# Designing a minibinder against a DinB family protein

The target was a DinB family protein from Bacillales, possibly a single domain of it: MLFPYRNDLRKTLIPYLDELNDDSWNKKSYIYPKTISWIISHIAQSEDYWVNTVCFKSDTILTITEESKPSEILKGYISIRNHTDKLLHTINSTTLNEAVIVPTFSDGWVPPSEPTVNWLFNHVYTHEAYHIGQIAIIASLNELKKPLF

The starting binder was a 69-residue minibinder: MTDVERAREELRQLQAEFPDVDWGFDPDKDSPEEIVAAVLGKDEFHHYLSLDALARINQALLRLVRPDQ

Folding the sequences together gives this model.
Amino acid sequence: MLFPYRNDLRKTLIPYLDELNDDSWNKKSYIYPKTISWIISHIAQSEDYWVNTVCFKSDTILTITEESKPSEILKGYISIRNHTDKLLHTINSTTLNEAVIVPTFSDGWVPPSEPTVNWLFNHVYTHEAYHIGQIAIIASLNELKKPLF
Amino acid sequence: MTDVERAREELRQLQAEFPDVDWGFDPDKDSPEEIVAAVLGKDEFHHYLSLDALARINQALLRLVRPDQ
């Protein structure tokens, strides 16, 4: 099983998000204006881009934005991972080592490691984990109940 | 060492390890609140930093928002 722990943080995060009311999803602190809605939509959109556009050369499938209803953002977050998991089951160990063409970003960034399929999926999961950590920080800033990771 | 002092030291070490990154804060002069805002405002850190560095940043920020003294 490839990346067998990829959904562990979501086992805590999704029930936490499901219990938040819409006001909590959109709460801003005076020092940081980005919200839980922004972070969750960003994780989902980033996964959609890396997996579907970069790895599989197809169109992105999500239409959610940070301005969508929290219930639609959560639905999109869940559905993109379900889609990614189906694609992941089609990949074997030989495919993991295949090179991926990473587009040139305007800021000049290059991958710190060889951009393979394996690197790409790891990048998707580590990017998610980073932003999930930011949810705990934002929850603290906004005096919300924190997820227990 | 206090949680704030530990966070400042960790962020200082990170800046030394990644000197070409535009961090946007001074770990010694800026307040905990200013540091948290600066880091959260940097959407691009996951492009420039390793997984280990990103985890260290999140731990430092958690210490700054919930200091134990």

The site on the target combined a helical surface, running from H123 to L141, with loops bearing Y30 to K34, F105 to W109, and K146. The binder faced it with helix 2, helix 3 and the loop between them. All structures and effects on binding described here came from computational prediction, not from laboratory tests. Each design was made from, and compared with, the best one so far, called the template.

1. L51P/L61A changed two leucines in binder helix 3, which had rested on target T126 and I137, respectively. The variant's predicted affinity for the target increased, and it became the template. P51 and A61 kept the same partners, and binder V36 now reached target L141. Smaller side chains may have let the helices settle more closely, though neither mutation could be credited alone.

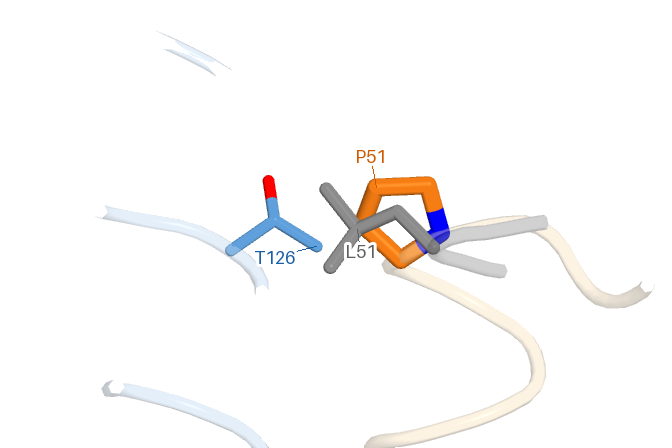
L51P beside target T126, with the old side chain in gray, the new one in orange and target residues in blue. Here and below, any dashes link polar atoms that lie close in one sampled model; the text counts only contacts that most of the models share.

2. H46G/N58G removed two binder side chains. H46, in the loop, had lain against target H123, H127 and Y130. N58, in helix 3, had hydrogen-bonded to the backbone of target Y130 and touched Y130, G133 and I137. The variant was predicted to engage the target far less strongly than the template did. No reliable bound pose emerged. Glycine could not replace those side-chain contacts and may also have loosened helix 3.

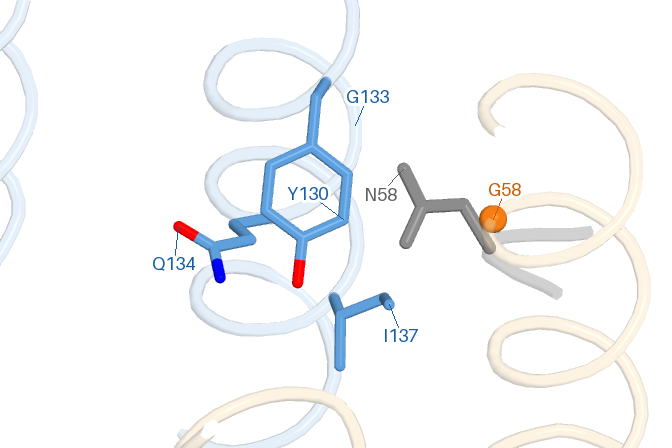
N58G near target Y130, G133, Q134 and I137.

3. H46A/N58G put alanine in place of the binder histidine that met target H123, H127 and Y130, and again removed the asparagine bonded to the Y130 backbone. Under these mutations, modelled affinity moved sharply downward. The binder again could not be placed with confidence. A methyl group at 46 made no evident difference, so suspicion fell on the shared N58G, although it was never tested alone.

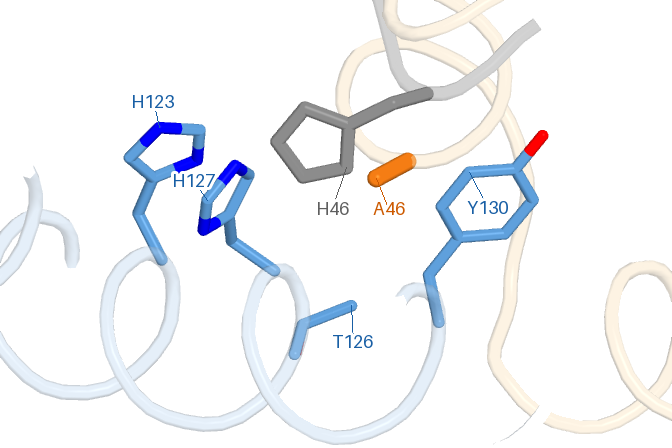
H46A near target H123, T126, H127 and Y130.

4. L40A/L54I altered L40 in binder helix 2, which sat among target Y32, Q134 and I137, and L54 in helix 3, which leaned on target Y130. As a result, much of the predicted affinity was lost. The model gave no dependable complex. Alanine probably left a gap where leucine had bridged the target's loop and helix, while isoleucine, which branches close to the backbone, may have fitted Y130 poorly.

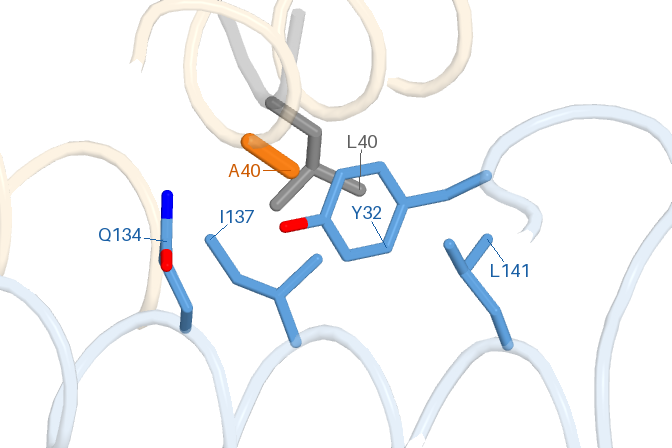
L40A among target Y32, Q134, I137 and L141.

5. P51S/L54F changed the binder residues touching target T126 and Y130, respectively. Taken together, the mutations appeared to disfavor binding in the model. F54 reached both T126 and Y130, and binder H47 gained a hydrogen bond to target W109, but S51 only grazed T126. Binder N58 stopped packing against target Y130, and binder L62 left target I137. The larger ring may have nudged helix 3 out of position.

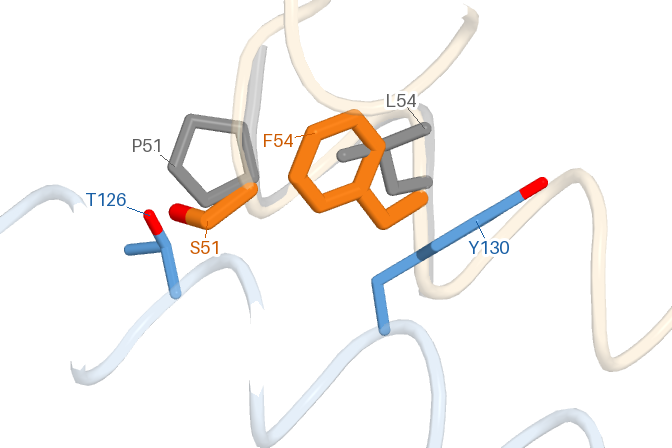
P51S/L54F beside target T126 and Y130.

6. L40V/L54A shortened the binder leucine lying among target Y32, Q134 and I137 and the one resting on target Y130. For predicted binding, the pair was strongly detrimental. The bound arrangement was too uncertain to interpret. Both replacements were still nonpolar, which suggested that hydrophobicity was not enough without leucine's reach at one or both positions.

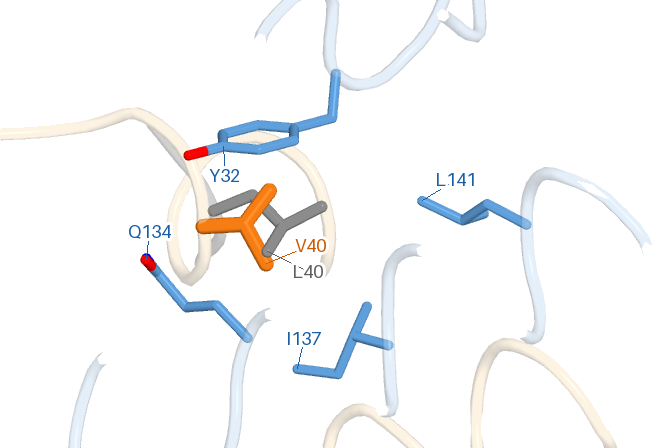
L40V among target Y32, Q134, I137 and L141.

7. L40A/L54A cut the same binder leucines, the partners of target Y32, Q134, I137 and Y130, down to methyl groups. The variant's computed affinity decreased steeply. No trustworthy pose was found. As in designs 4 and 6, lost nonpolar packing was the likely cause, but the paired changes could not show which leucine mattered more.

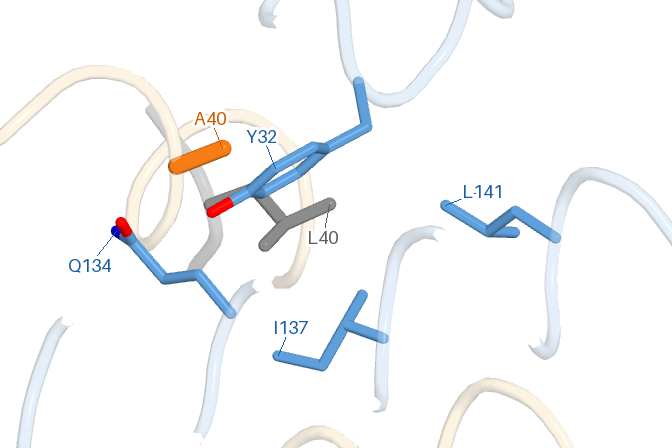
L40A shown with target Y32, Q134, I137 and L141.

8. A61E/R66K changed binder A61, which touched target I137, and R66, just past helix 3, which lay against the similarly charged target K146. The variant was predicted to engage the target less strongly than the template did. E61 and K66 kept those neighbors, so the positive charges stayed close. The binder lost N58's hydrogen bond, along with the contacts of V36 with target L141 and H46 with target Y130. A carboxylate beside nonpolar I137 may have disturbed the fit.

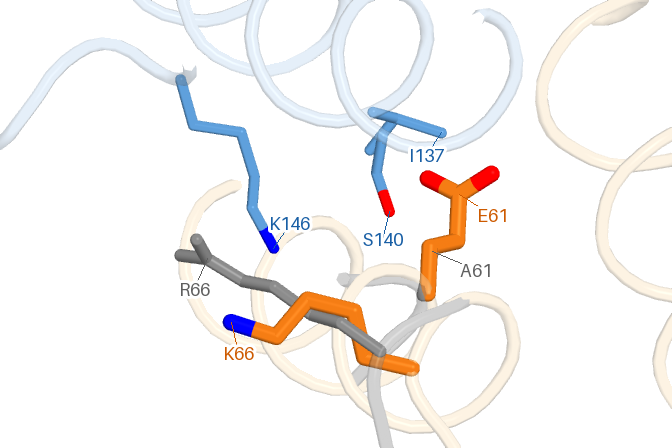
A61E/R66K near target I137, S140 and K146.

9. L40K/L62T put polar residues in place of binder L40, among target Y32, Q134 and I137, and binder L62, on target A136 and I137 from helix 3. Under this pair, predicted affinity fell a long way. The model could not settle on a complex. Burying a charge or a hydroxyl costs favorable contact with water, and the surface around I137 probably offered little in return.

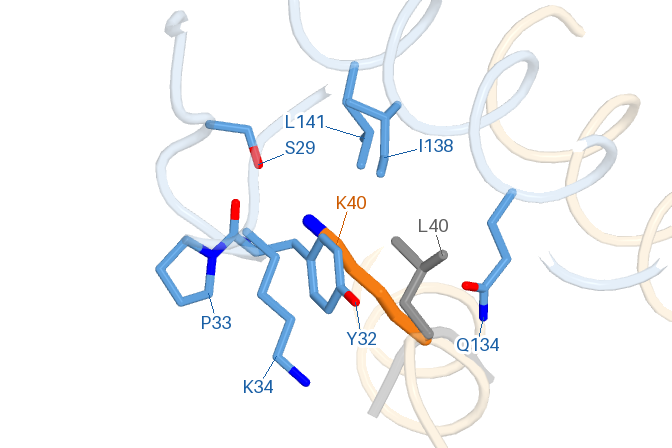
L40K laid onto the earlier design's pose, near target Y32, K34, Q134, I138 and L141.

10. E33V replaced a glutamate in binder helix 2 that only brushed target I31. Predicted affinity was neither appreciably gained nor lost, and the template stayed unchanged. V33 packed against I31, and binder R66 formed a hydrogen bond to target S140. Position 33 seemed to be a tolerant spot at the rim, where extra nonpolar contact counted for little.

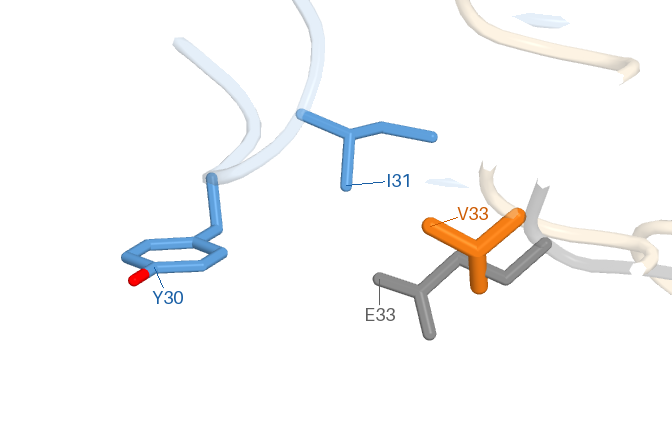
E33V beside target Y30 and I31.

11. H47R changed a binder loop residue that rested on target W109. Taken on its own, it appeared to favor binding in the model, and it was carried forward. R47 still lay on W109 and added a salt bridge to target D107. Elsewhere, binder E33 hydrogen-bonded to target Y30, while binder P51 and R66 stopped packing on target T126 and K146. Arginine likely suited this loop because it could cover an aromatic ring while reaching an acidic neighbor.

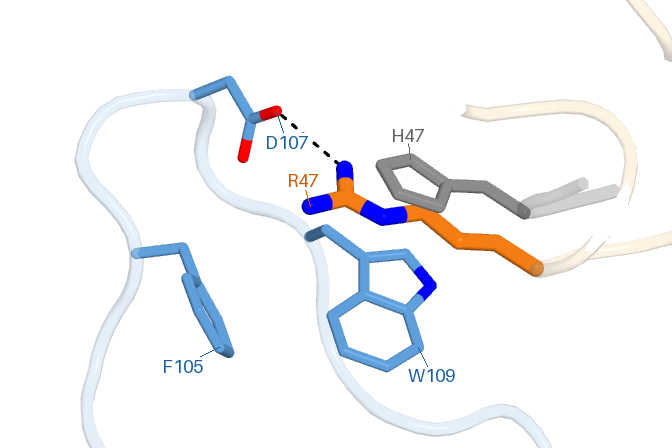
H47R near target F105, D107 and W109.

12. L62K placed a charge in binder helix 3, where leucine had been in contact with target I137. For computed binding, it was severely detrimental. No credible pose remained. This single mutation showed the sensitivity of position 62 directly. Lysine probably matched the nonpolar patch badly and may also have been repelled by nearby target K146.

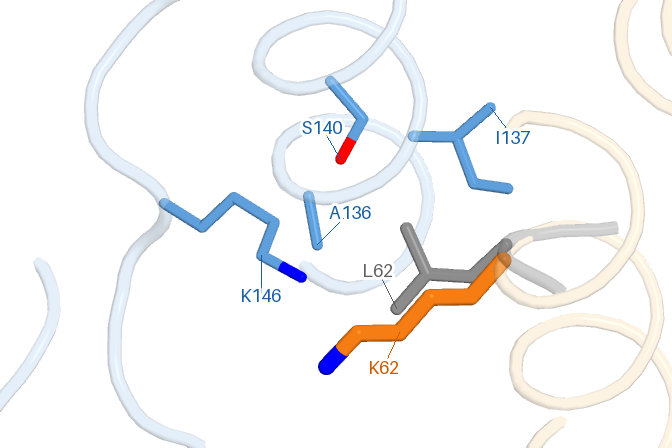
L62K laid onto the earlier design's pose, near target A136, I137, S140 and K146.

13. V36Y enlarged a residue in binder helix 2 that touched target I31 in the current template. The variant's predicted affinity decreased greatly. Its position on the target was left unresolved. Tyrosine may have been too bulky for the space between target I31 and L141, or may have upset the binder's own helix packing.

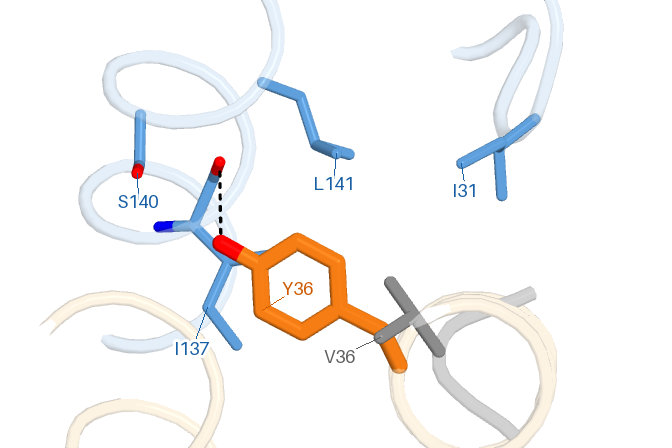
V36Y near target I31, I137, S140 and L141.

14. Y48T/L54I changed the binder loop tyrosine that lay on target W109 and the leucine on target Y130. The variant was predicted to engage the target much less strongly than the template did. T48 made no lasting contact, although I54 still met Y130. Binder N58 lost both its hydrogen bond and its packing at Y130, and binder D43 lost a hydrogen bond to target H131. Removing the ring from W109, reshaping position 54, or both could have been responsible.

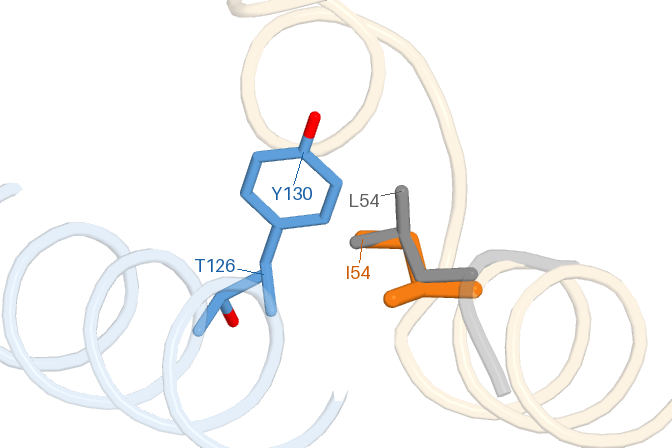
L54I beside target T126 and Y130.

15. F45V/L62V shrank binder F45, a loop residue on target Y130, and L62, on target I137. Under these mutations, modelled affinity dropped markedly. V62 touched target A136 and I137, but V45 had no stable partner. Binder D43 traded target H131 for a salt bridge with target K34, and binder R66 touched target S140. Binder V36 and N58 lost their packing on target I31 and Y130. Valine seemed too short at 45 to reach Y130, though L62V may have contributed.

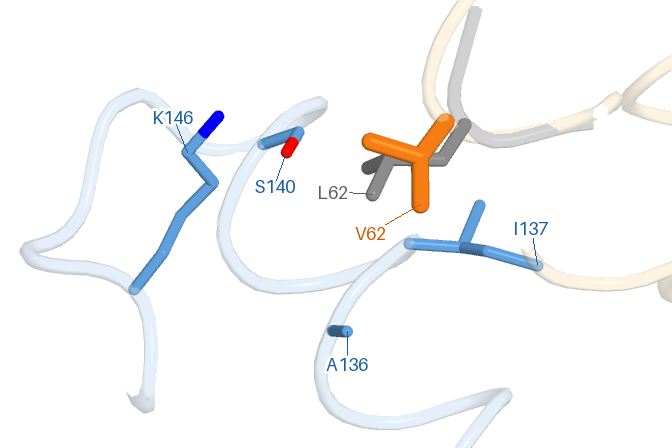
L62V near target A136, I137, S140 and K146.

16. L40M/L54F changed binder L40, which packed among target Y32, Q134 and I137 and made a backbone hydrogen bond to Y32, and L54, on target Y130. As a result, predicted affinity was lost. M40 extended to target I138, and F54 to target T126 and A129. However, the bond to Y32 disappeared, as did binder D43's bond to target H131 and N58's hold on Y130. As in design 5, phenylalanine at 54 came with weakened N58 contacts, suggesting that the extra bulk displaced useful interactions.

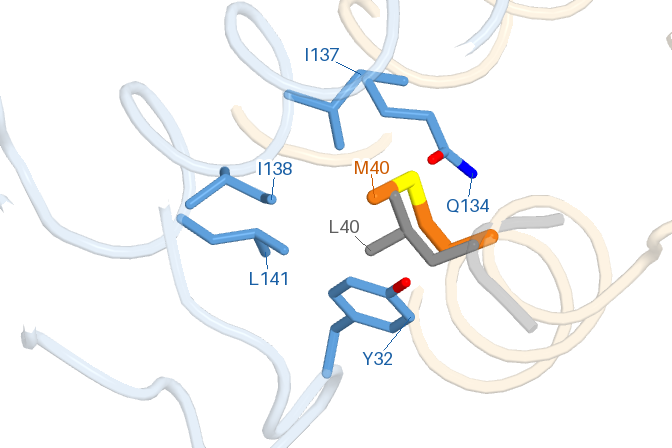
L40M among target Y32, Q134, I137, I138 and L141.

17. D43T/H46S altered two binder loop residues: D43, hydrogen-bonded to target H131, and H46, against target H127 and Y130. Together they appeared roughly binding-neutral in the model, and the template was retained. T43 packed on H131 without the hydrogen bond, S46 kept both of histidine's partners, and binder V36 left target I31. The histidine ring therefore seemed dispensable, which pointed further toward N58G as the problem in designs 2 and 3.

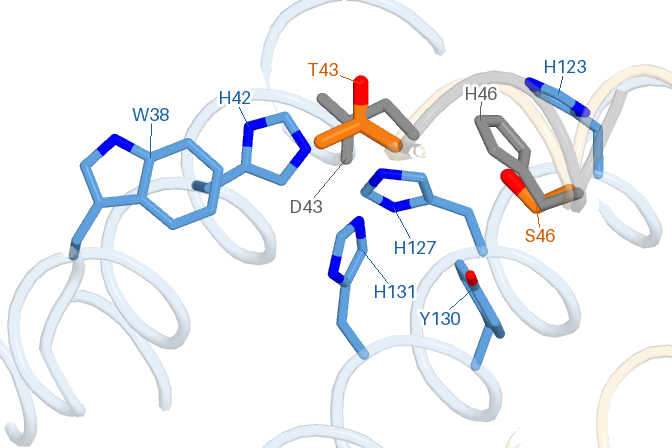
D43T/H46S near target W38, H123, H127, Y130 and H131.

18. G41A/F45L changed a glycine in binder helix 2 that skimmed target Y32 and the phenylalanine on target Y130. For predicted binding, the pair was beneficial, and both mutations were kept. A41 only lightly touched target Y32 and K34, while L45 held the Y130 contact that valine had lost. Binder D43 switched from target H131 to a salt bridge with target K34, and binder H46 left Y130. Alanine may have steadied the helix and leucine may have fitted more comfortably, but their effects were not separated.

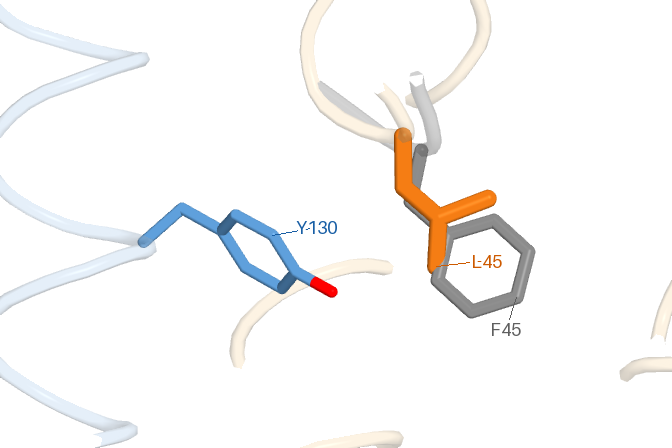
F45L beside target Y130.

The best design overall was design 18, which carried G41A/F45L/H47R/L51P/L61A and was predicted to bind far better than the starting binder, with a confidently modelled interface: MTDVERAREELRQLQAEFPDVDWGFDPDKDSPEEIVAAVLAKDELHRYLSPDALARINQAALRLVRPDQ

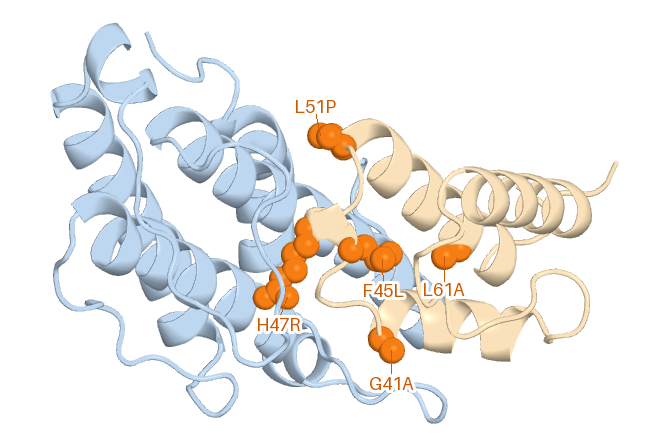
The whole final complex, with the target in pale blue, the binder in pale orange and side chains that differ from the start as orange spheres.

The predictions favored a closely fitted, mostly nonpolar interface centered on target Y130 and I137. Around Y130, they favored binder leucines at 45 and 54, with N58 hydrogen-bonding to the target backbone. Around I137, they favored binder leucines at 40 and 62 and alanine at 61, with V36 and V65 covering neighboring target L141. At the target's D107 and W109 loop, they favored binder R47, offering both charge and packing, beside an aromatic Y48. Binder positions 33, 43 and 46 accepted some substitutions with little predicted effect.

The predictions argued against lysine at binder position 62 and tyrosine at 36, each tested alone. On the less direct evidence of paired mutations, they also disfavored charge at 40 or 61, shorter side chains at 40, 48 or 62, valine at 45, glycine at 58, and alanine, isoleucine or phenylalanine at 54. Larger side chains that touched more of the target did not reliably improve predicted binding: the favored designs filled the available space while preserving N58's bond to Y130.